The binder covered a patch of an FeS cluster biogenesis domain-containing protein where a glycine-rich stretch, a short helical segment and the end of the chain came together. Glycines have no side chain, so part of this surface was bare backbone, with two phenylalanines, a glutamate and several serines nearby.

The target sequence was: MTTAVTISDRAARRIGEILKGEGSGAMLRISVEGGGCSGFQYKFDIDRARTDDDLVIEQDNAVVLVDSASQPFLAGSQVDFVDDLIGASFRVNNPNATASCGCGTSFSI

The starting design, a helical minibinder of 86 residues, was: SHMSAEEIIEKAKREIQERVNKAIKEAKRVGKKKVLKKAKKKIMKKFFKIYKKVLKKHGKEAALKILDLLIKADKVIKKYMKKIKN

The predicted pose of the binder on its target:
Amino acid sequence: MTTAVTISDRAARRIGEILKGEGSGAMLRISVEGGGCSGFQYKFDIDRARTDDDLVIEQDNAVVLVDSASQPFLAGSQVDFVDDLIGASFRVNNPNATASCGCGTSFSI
Amino acid sequence: SHMSAEEIIEKAKREIQERVNKAIKEAKRVGKKKVLKKAKKKIMKKFFKIYKKVLKKHGKEAALKILDLLIKADKVIKKYMKKIKN
């Protein structure tokens, strides 16, 4: 089972822009919580603290954290950024998901 | 009280089974998928919190047993949602 989470180049650039606006020490935490419309949901939060158990992904100016509880749900996923006619949003391309909502913020396994 | 990981897992299993069975019965009685969707949301919200607590206090092996219960519950609920047309 792969534990890796990847970030596309365009997502890394967008995250770097966001973190620059948040100031020193800001990191983007990607986590999974129960209770979304499809059973689980992705959360994106600004965080300034990390633990030894966090998965840390550094790419360009982006620093992304994935907590240990969320890692099994996200293993093998790619975080992407899509800017289309509907709007701009982060997307999680998750091989573990069997269904997701149209906006990509909720999924089932 | 100081419950062992195995006691927490068994209690979670019983409660999840009870909630799933109750939701299936009610969804069949009223003929609406919405009953199952609401039950799944509540189950996943409550027992994901328990999964995180077990991971922190009892380690990965115990926590994965809770995760397995959530996966099984999701599969059962999805199966019955397909059987209910509304």
């Amino acid at each position: 089972m792969t534990t890796a989470v990847t970030i596309s180049d365009r997502a890394a650039r967008r995250i770097g822009e966001i973190l620059k606006g948040e100031g020193s020490g800001a990191m983007l935490r990607i986590s999974v919580e129960g209770g979304g419309c499809s059973g689980f949901q992705y959360k994106f939060d600004i965080d300034r603290a990390r633990t030894d158990d966090d998965l840390v992904i550094e790419q360009d100016n982006a620093v992304v954290l994935v907590d240990s509880a969320s890692q099994p749900f996200l293993a093998g996923s790619q975080v992407d950024f899509v800017d289309d006619l509907i709007g701009a949003s982060f997307r999680v391309n998750n091989p573990n998901a069997t269904a997701s909502c149209g906006c990509g913020t909720s999924f089932s396994i | 009280s100081h419950m062992s990981a195995e006691e927490i897992i068994e209690k979670a299993k019983r409660e999840i089974q009870e909630r799933v069975n109750k939701a299936i019965k009610e969804a069949k009685r009223v003929g609406k998928k919405k009953v199952l969707k609401k039950a799944k949301k509540k189950i996943m919200k409550k027992f994901f919190k328990i999964y995180k607590k077990v991971l922190k206090k009892h380690g990965k092996e115990a926590a994965l047993k809770i995760l397995d219960l959530l996966i099984k519950a999701d599969k059962v609920i999805k199966k019955y949602m397909k059987k209910i047309k509304n």

The binder faced the target with its second and third helices. All structures and binding outcomes described here were computed predictions, and none was measured in an experiment. Each variant was made from the best design so far and compared with it.

The first variant was Y51F, in helix 2. The binder's Y51 rested against target A69 and F73 and formed a hydrogen bond with the backbone of A69. In this binder, Y51F reduced predicted binding, and the variant could not be placed reliably on the target. Phenylalanine is tyrosine without the hydroxyl, so the hydrogen bond probably helped to anchor the helix.

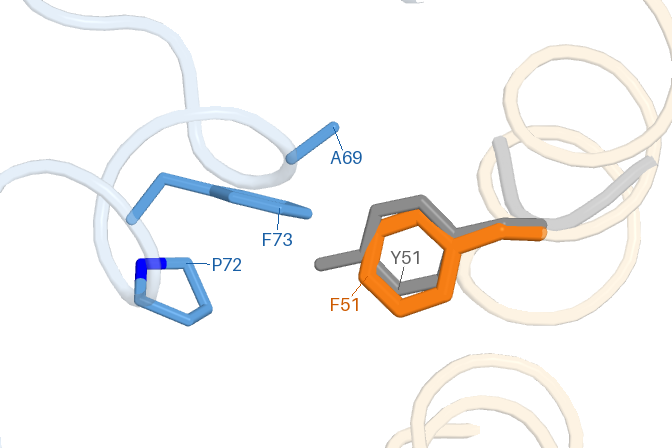
Y51F is shown beside target A69, P72 and F73, with the old side chain in gray, the new one in orange and the target's residues in blue. In every panel, a dashed line is a polar contact in that particular model; the text follows the consensus of the predictions, so the two can differ.

V54A shortened a helix 2 residue that had no lasting contact with the target. In silico, it left affinity about the same, and it was not kept. The alanine also stayed clear of the target, although binder K41 picked up a contact with target G36. Position 54 apparently contributed little to the interface.

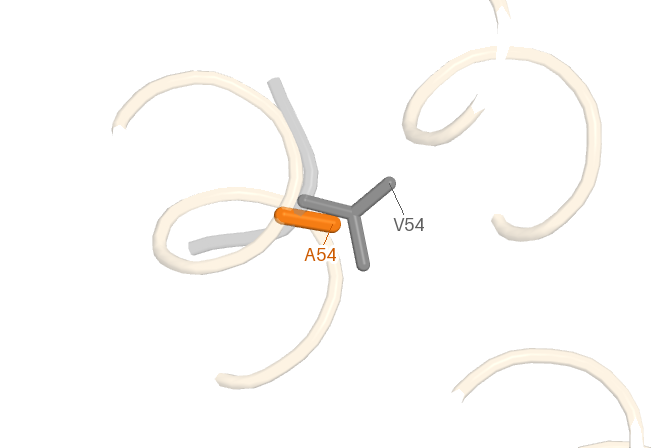
V54A is shown on the binder, with no target residue near enough to draw.

K40Y+M44Y+Y51I+K52R ran along helix 2. Binder K40 grazed target S38 and S108, M44 lay on target G39 and F40, Y51 held target A69 and F73, and K52 touched target A69 while forming a salt bridge with target E33. With these substitutions, the modelled complex was much weaker and had no dependable arrangement. Loss of the tyrosine hydroxyl and crowding by the new rings were both plausible causes, but they could not be separated.

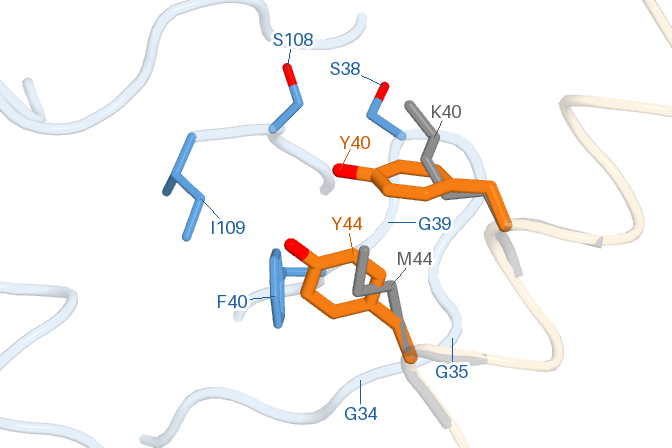
M44Y and K40Y are overlaid on the earlier design's pose, near target G34, G35, S38, G39, F40 and S108.

L67M+D74Q altered helix 3, where L67 sat against target P72 and F73 and D74 only brushed target S108 and I109. For predicted binding, the pair was beneficial, and it became the best design so far. M67 kept the leucine's partners, while Q74 settled against target S108 and hydrogen-bonded to the backbone of I109. Binder L64 also reached target P72, whereas binder K78 lost its hydrogen bonds to target T98 and I109. Because I109 ended the target chain, a neutral amide able to donate a hydrogen bond may have suited it better than a negative charge. Neither substitution was tested alone, however.

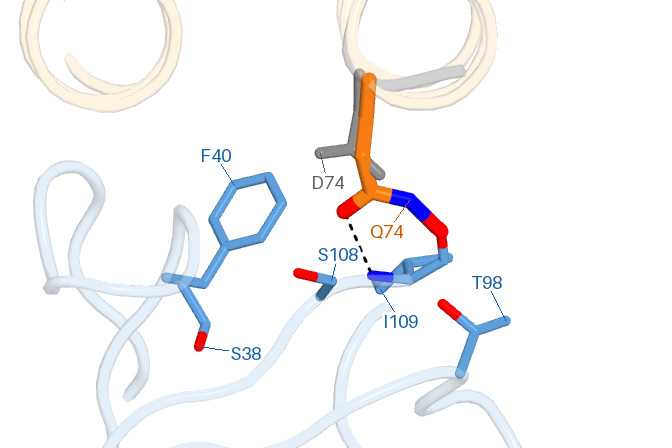
D74Q is shown among target S38, F40, T98, S108 and I109.

Q74H replaced the new glutamine, which touched target S108 and bonded to the backbone of I109. In this binder, the substitution lowered predicted binding, and no reliable docking emerged. Histidine can also donate a hydrogen bond, but its rigid ring probably could not reproduce the glutamine's geometry.

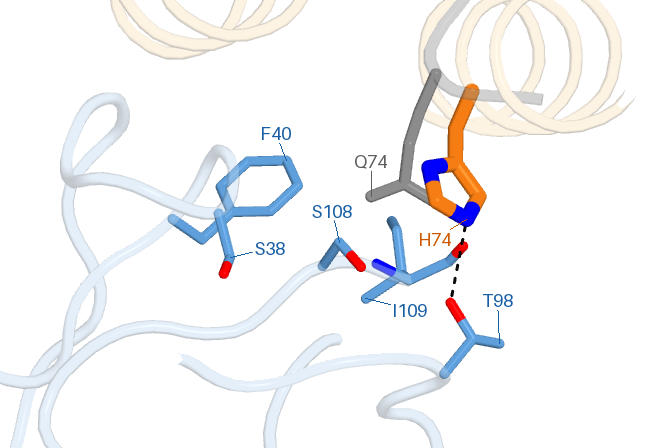
Q74H is shown with target S38, F40, T98, S108 and I109.

In M44S+K45G+Y51I+Q74L, the old binder residues met target G39 and F40 (M44), skimmed target G34 and G35 (K45), and bonded to the target backbone at A69 (Y51) and I109 (Q74). In silico, the combination lowered affinity sharply, leaving the binder's position uncertain. It removed both hydrogen-bonding groups, shrank a hydrophobic side chain and put a glycine into a helix, any of which could have contributed.

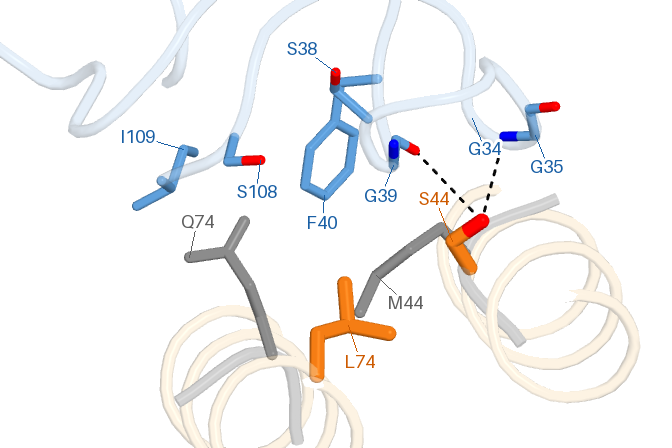
M44S and Q74L are shown near target G34, G39, F40, S108 and I109.

L55R put a long, charged side chain in place of a helix 2 leucine that leaned on target S68 and A69. When it was introduced, the computed complex was weaker. The arginine kept both contacts and added hydrogen bonds to the side chain and backbone of S68, but binder L64 came away from target P72. Hydrogen bonds at a protein surface compete with water, and these may not have repaid the loss of nonpolar packing.

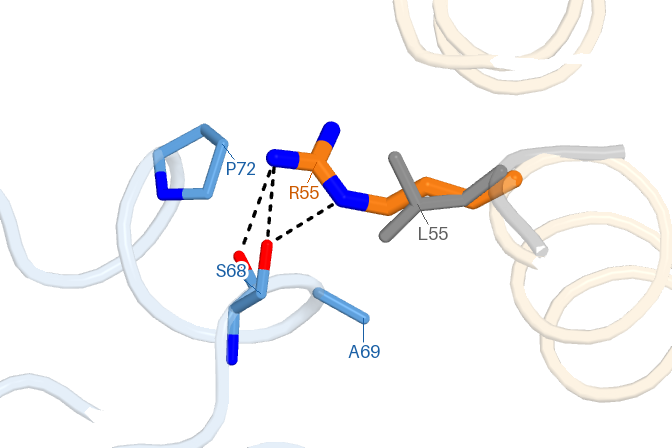
L55R is shown next to target S68, A69 and P72.

Y51R+K52F changed the binder tyrosine that held target A69 and F73, together with the lysine paired with target E33. For predicted binding, this was very harmful, and no trustworthy complex formed. A likely reason was mismatched chemistry, with a charge now facing a nonpolar patch and a nonpolar ring facing an acid.

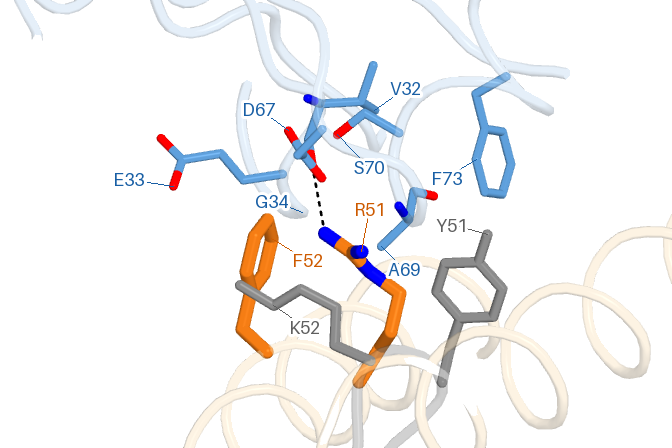
Y51R and K52F are shown with target V32, E33, D67, A69 and F73.

F48G+L70Q involved the middle of the interface. Binder F48 spread across target V32, E33, G34, F40 and F73, and binder L70 met the same F40 from helix 3. In this binder, the pair greatly reduced predicted binding, and the new contacts could not be assigned. Glycine presumably left a cavity where the ring had been, while glutamine brought a polar group to a hydrophobic spot.

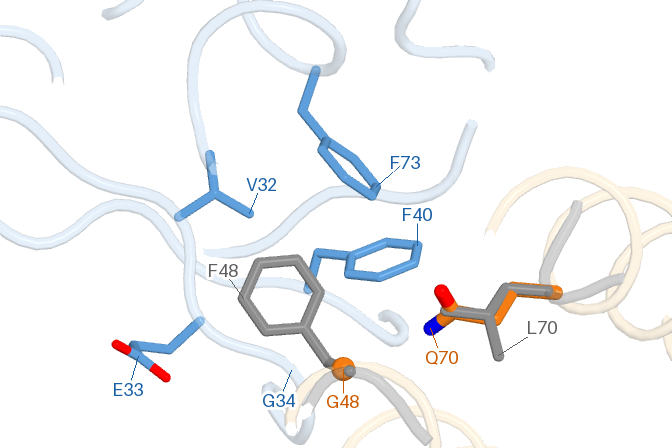
F48G and L70Q are overlaid on the earlier design's pose, beside target V32, E33, G34, F40 and F73.

K45E+K52E+L55E+K78R placed three glutamates on helix 2. Binder K45 had skimmed target G34 and G35, K52 had paired with target E33, L55 had covered target S68 and A69, and K78 by now had no regular partner. In silico, affinity fell steeply, with no settled binding mode. Repulsion from target E33, in place of a salt bridge, was a reasonable explanation, though no substitution was isolated.

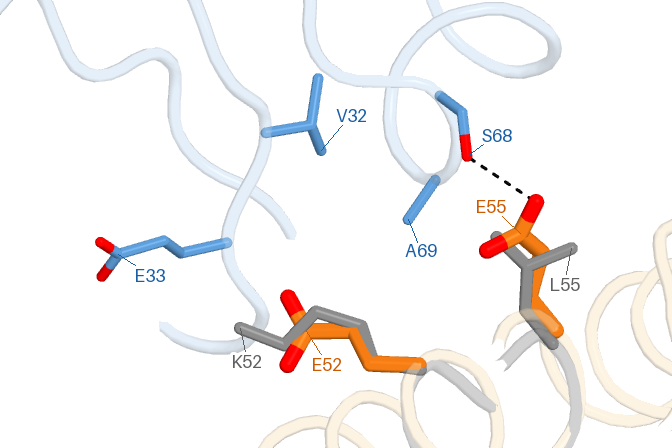
L55E and K52E are shown near target V32, E33, S68 and A69.

F48L+Y51W made one binder side chain smaller and another larger. F48 had spanned target V32 to G34, F40 and F73, and Y51 had engaged target A69 and F73. With both introduced, the predicted complex was far weaker and its geometry unclear. Both replacements were hydrophobic, which suggested that shape, the tyrosine's hydrogen bond or both also mattered.

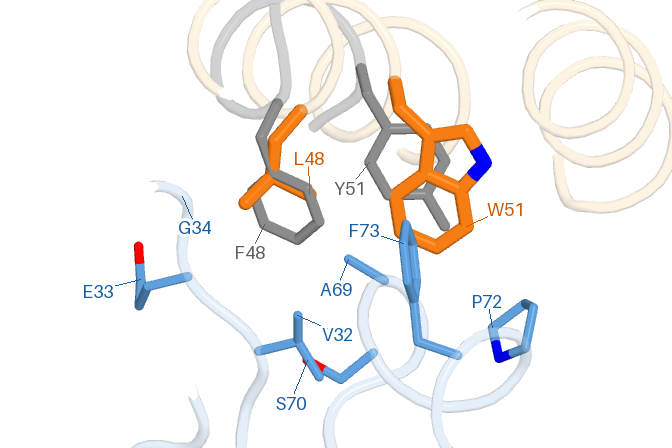
F48L and Y51W are shown with target V32, E33, G34, A69 and F73.

K40L replaced a helix 2 lysine that made only glancing contact with target S38, G39 and S108. For predicted binding, it was highly beneficial, and it joined L67M+D74Q in the best design so far. The leucine rested directly on target G39. A nonpolar side chain can cover an exposed glycine without the cost of stripping water from a charge, which may explain the gain, although the change in contacts was modest for so large an effect.

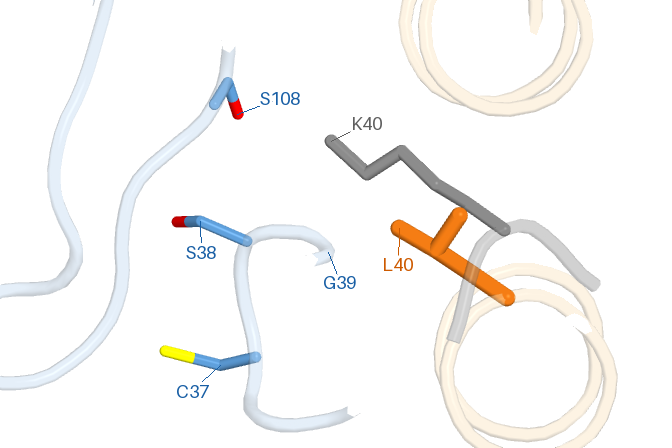
K40L is shown beside target C37, S38, G39 and S108.

L40M+M44H+Y51F+K78Q touched both interface helices. At this stage binder L40 lay on target G39, M44 on target G34, G39 and F40, and Y51 on target A69 and F73, while K78 hydrogen-bonded to target S108. In this binder, the set cut predicted binding severely and gave no credible placement. Y51F had already been unfavorable alone, and a more polar residue at position 44 may have added to the damage.

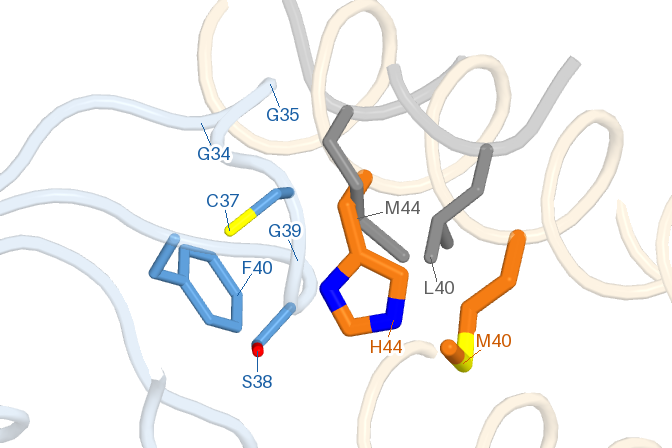
M44H and L40M are shown along target G34, G35, C37, S38, G39 and F40.

Q74F introduced an aromatic ring where the binder's glutamine fitted against target S108 and I109 and bonded to the latter's backbone. In silico, it lowered affinity greatly, and the binder found no definite position. Phenylalanine's side chain could not make that hydrogen bond and was probably too bulky for the site.

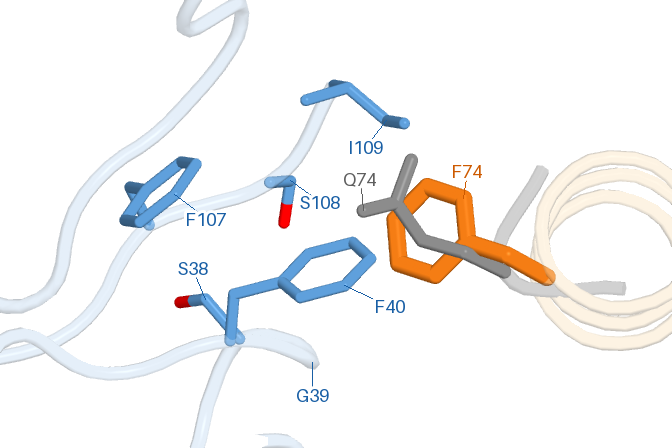
Q74F is shown among target S38, G39, F40, F107, S108 and I109.

M67Q+Q74Y changed the same glutamine along with the binder methionine that covered target P72 and F73. When the pair was introduced, the modelled complex was much weaker, with no contacts that could be trusted. Tyrosine may have shared phenylalanine's problem of bulk, and an amide at position 67 seemed a poor partner for two nonpolar rings.

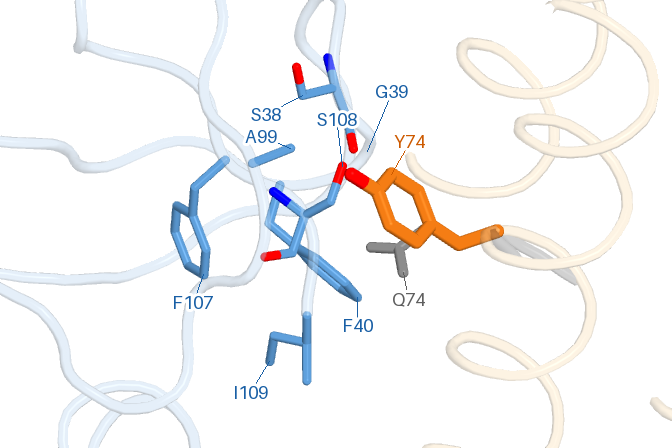
Q74Y, from M67Q+Q74Y, is overlaid on the earlier design's pose near target S38, F40, F107, S108 and I109.

K52H+Q74Y replaced the binder's salt-bridge partner for target E33 and its hydrogen-bond partner for target I109. For predicted binding, this was strongly harmful, and the docking was again unresolved. Histidine is shorter than lysine and mostly uncharged, so the salt bridge was probably lost. Its share of the effect was unknown, since every variant with a ring at position 74 had fared worse.

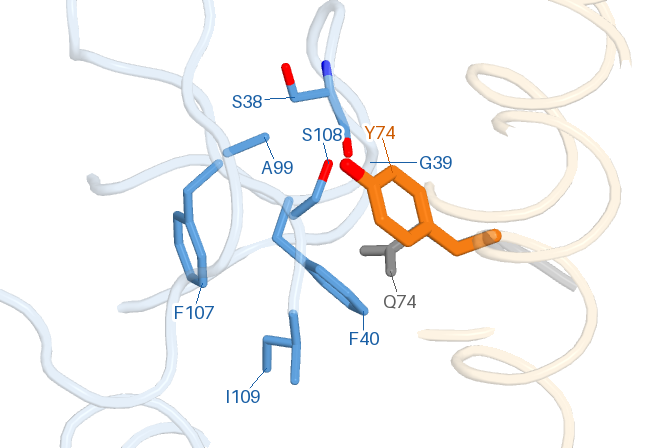
Q74Y, from K52H+Q74Y, is overlaid on the earlier design's pose near target S38, F40, A99, S108 and I109.

L64Q altered a helix 3 leucine that had reached target P72 earlier but had no persistent target contact in the best design so far. In this binder, it reduced predicted binding. The glutamine had no stable partner on the target either, so the contacts did not explain the result.

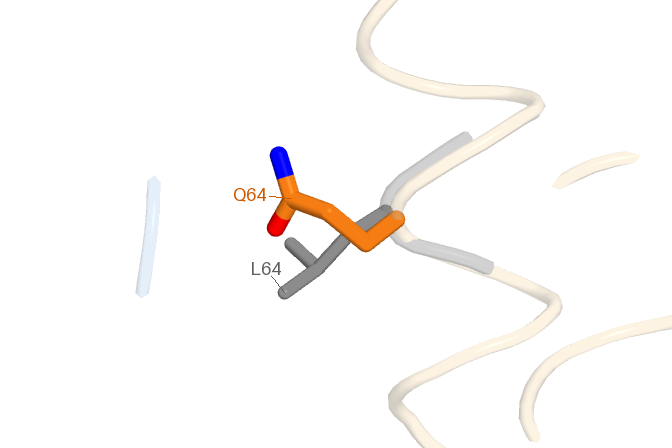
L64Q is shown on the binder, with no target residue within drawing distance.

I8T+I9V+V76R+K78H combined two substitutions in helix 1 with two in helix 3. Of the old residues, only K78 consistently met the target, touching and hydrogen-bonding to its S108. In silico, the set raised affinity, and all four substitutions were carried forward. H78 lay against target S38 and bonded to its backbone, while the other three still made no regular contact. A hold on this loop may have helped, but effects of the other substitutions on the binder's own fold could not be excluded.

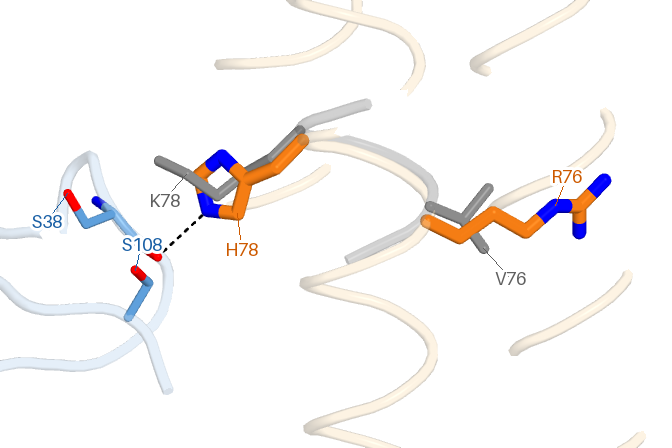
K78H and V76R are shown with target S38 and S108.

F48Y added a hydroxyl to the binder ring that sat among target V32, E33, G34, F40 and F73. When it was introduced, the predicted complex was weaker. The tyrosine kept those neighbors and hydrogen-bonded to the backbone of V32, and binder K60 reached target M1. However, binder L40 lost its contact with target S38, H78 lost its hydrogen bond to that residue, and L64 left target P72. Making room for the hydroxyl may have shifted the binder enough to loosen the edges of the interface.

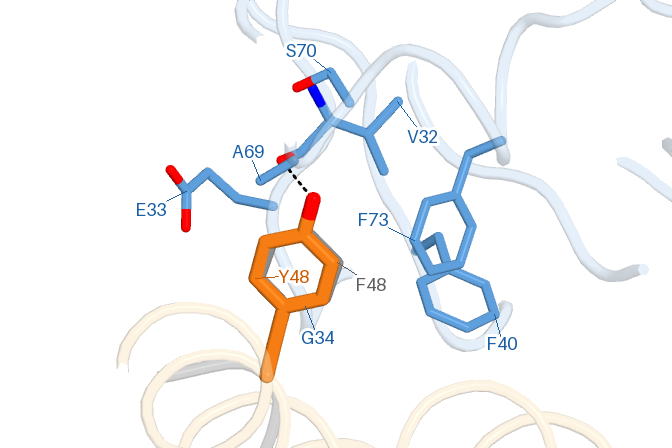
F48Y is shown among target V32, E33, G34, F40, A69 and F73.

The best design overall carried I8T+I9V+K40L+L67M+D74Q+V76R+K78H. It was predicted to bind far better than the starting design, and its interface was modelled with confidence.

Its sequence was: SHMSAEETVEKAKREIQERVNKAIKEAKRVGKKKVLKKALKKIMKKFFKIYKKVLKKHGKEAALKIMDLLIKAQKRIHKYMKKIKN

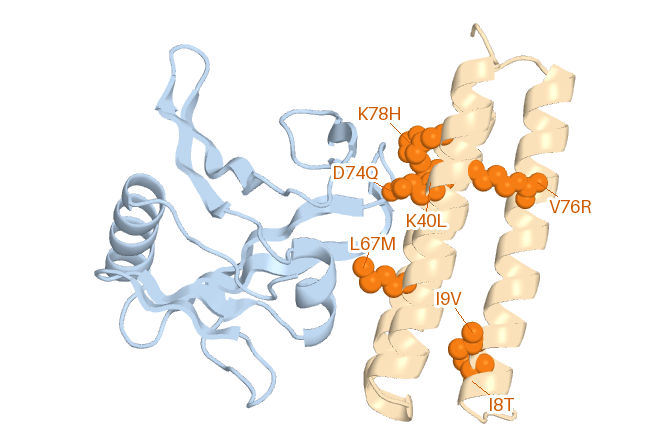
The whole final complex is shown with the target in pale blue, the binder in pale orange and the side chains that differ from the start as orange spheres.

Taken together, the predictions favored a binder with a closely fitted nonpolar center. Phenylalanine at position 48 bridged the target's V32 to G34 strand and its F40 and F73. Methionine at 44 and leucine at 40 covered the glycine-rich stretch, and that leucine was the only gain traced to a single substitution. Binder L55, L64 and M67 lay along the target's helical segment, with L70 on target F40 and I71 on target I109, although several of these positions were never tested alone.

Around that center, the predictions favored a few well-placed polar groups: tyrosine at 51 for the backbone of target A69 and glutamine at 74 for the backbone of target I109. Lysine at 52 for target E33 and histidine at 78 for the backbone of target S38 had support only from combined variants. The changes to avoid were rings at 74, loss of the tyrosine at 51, replacement of F48, polar residues at 55 or 64, and probably acidic residues facing target E33. As L55R and F48Y showed, an added hydrogen bond did not improve predicted binding when contacts elsewhere were lost along with it in those variants, so each new bond had to be judged against the fit of the whole interface.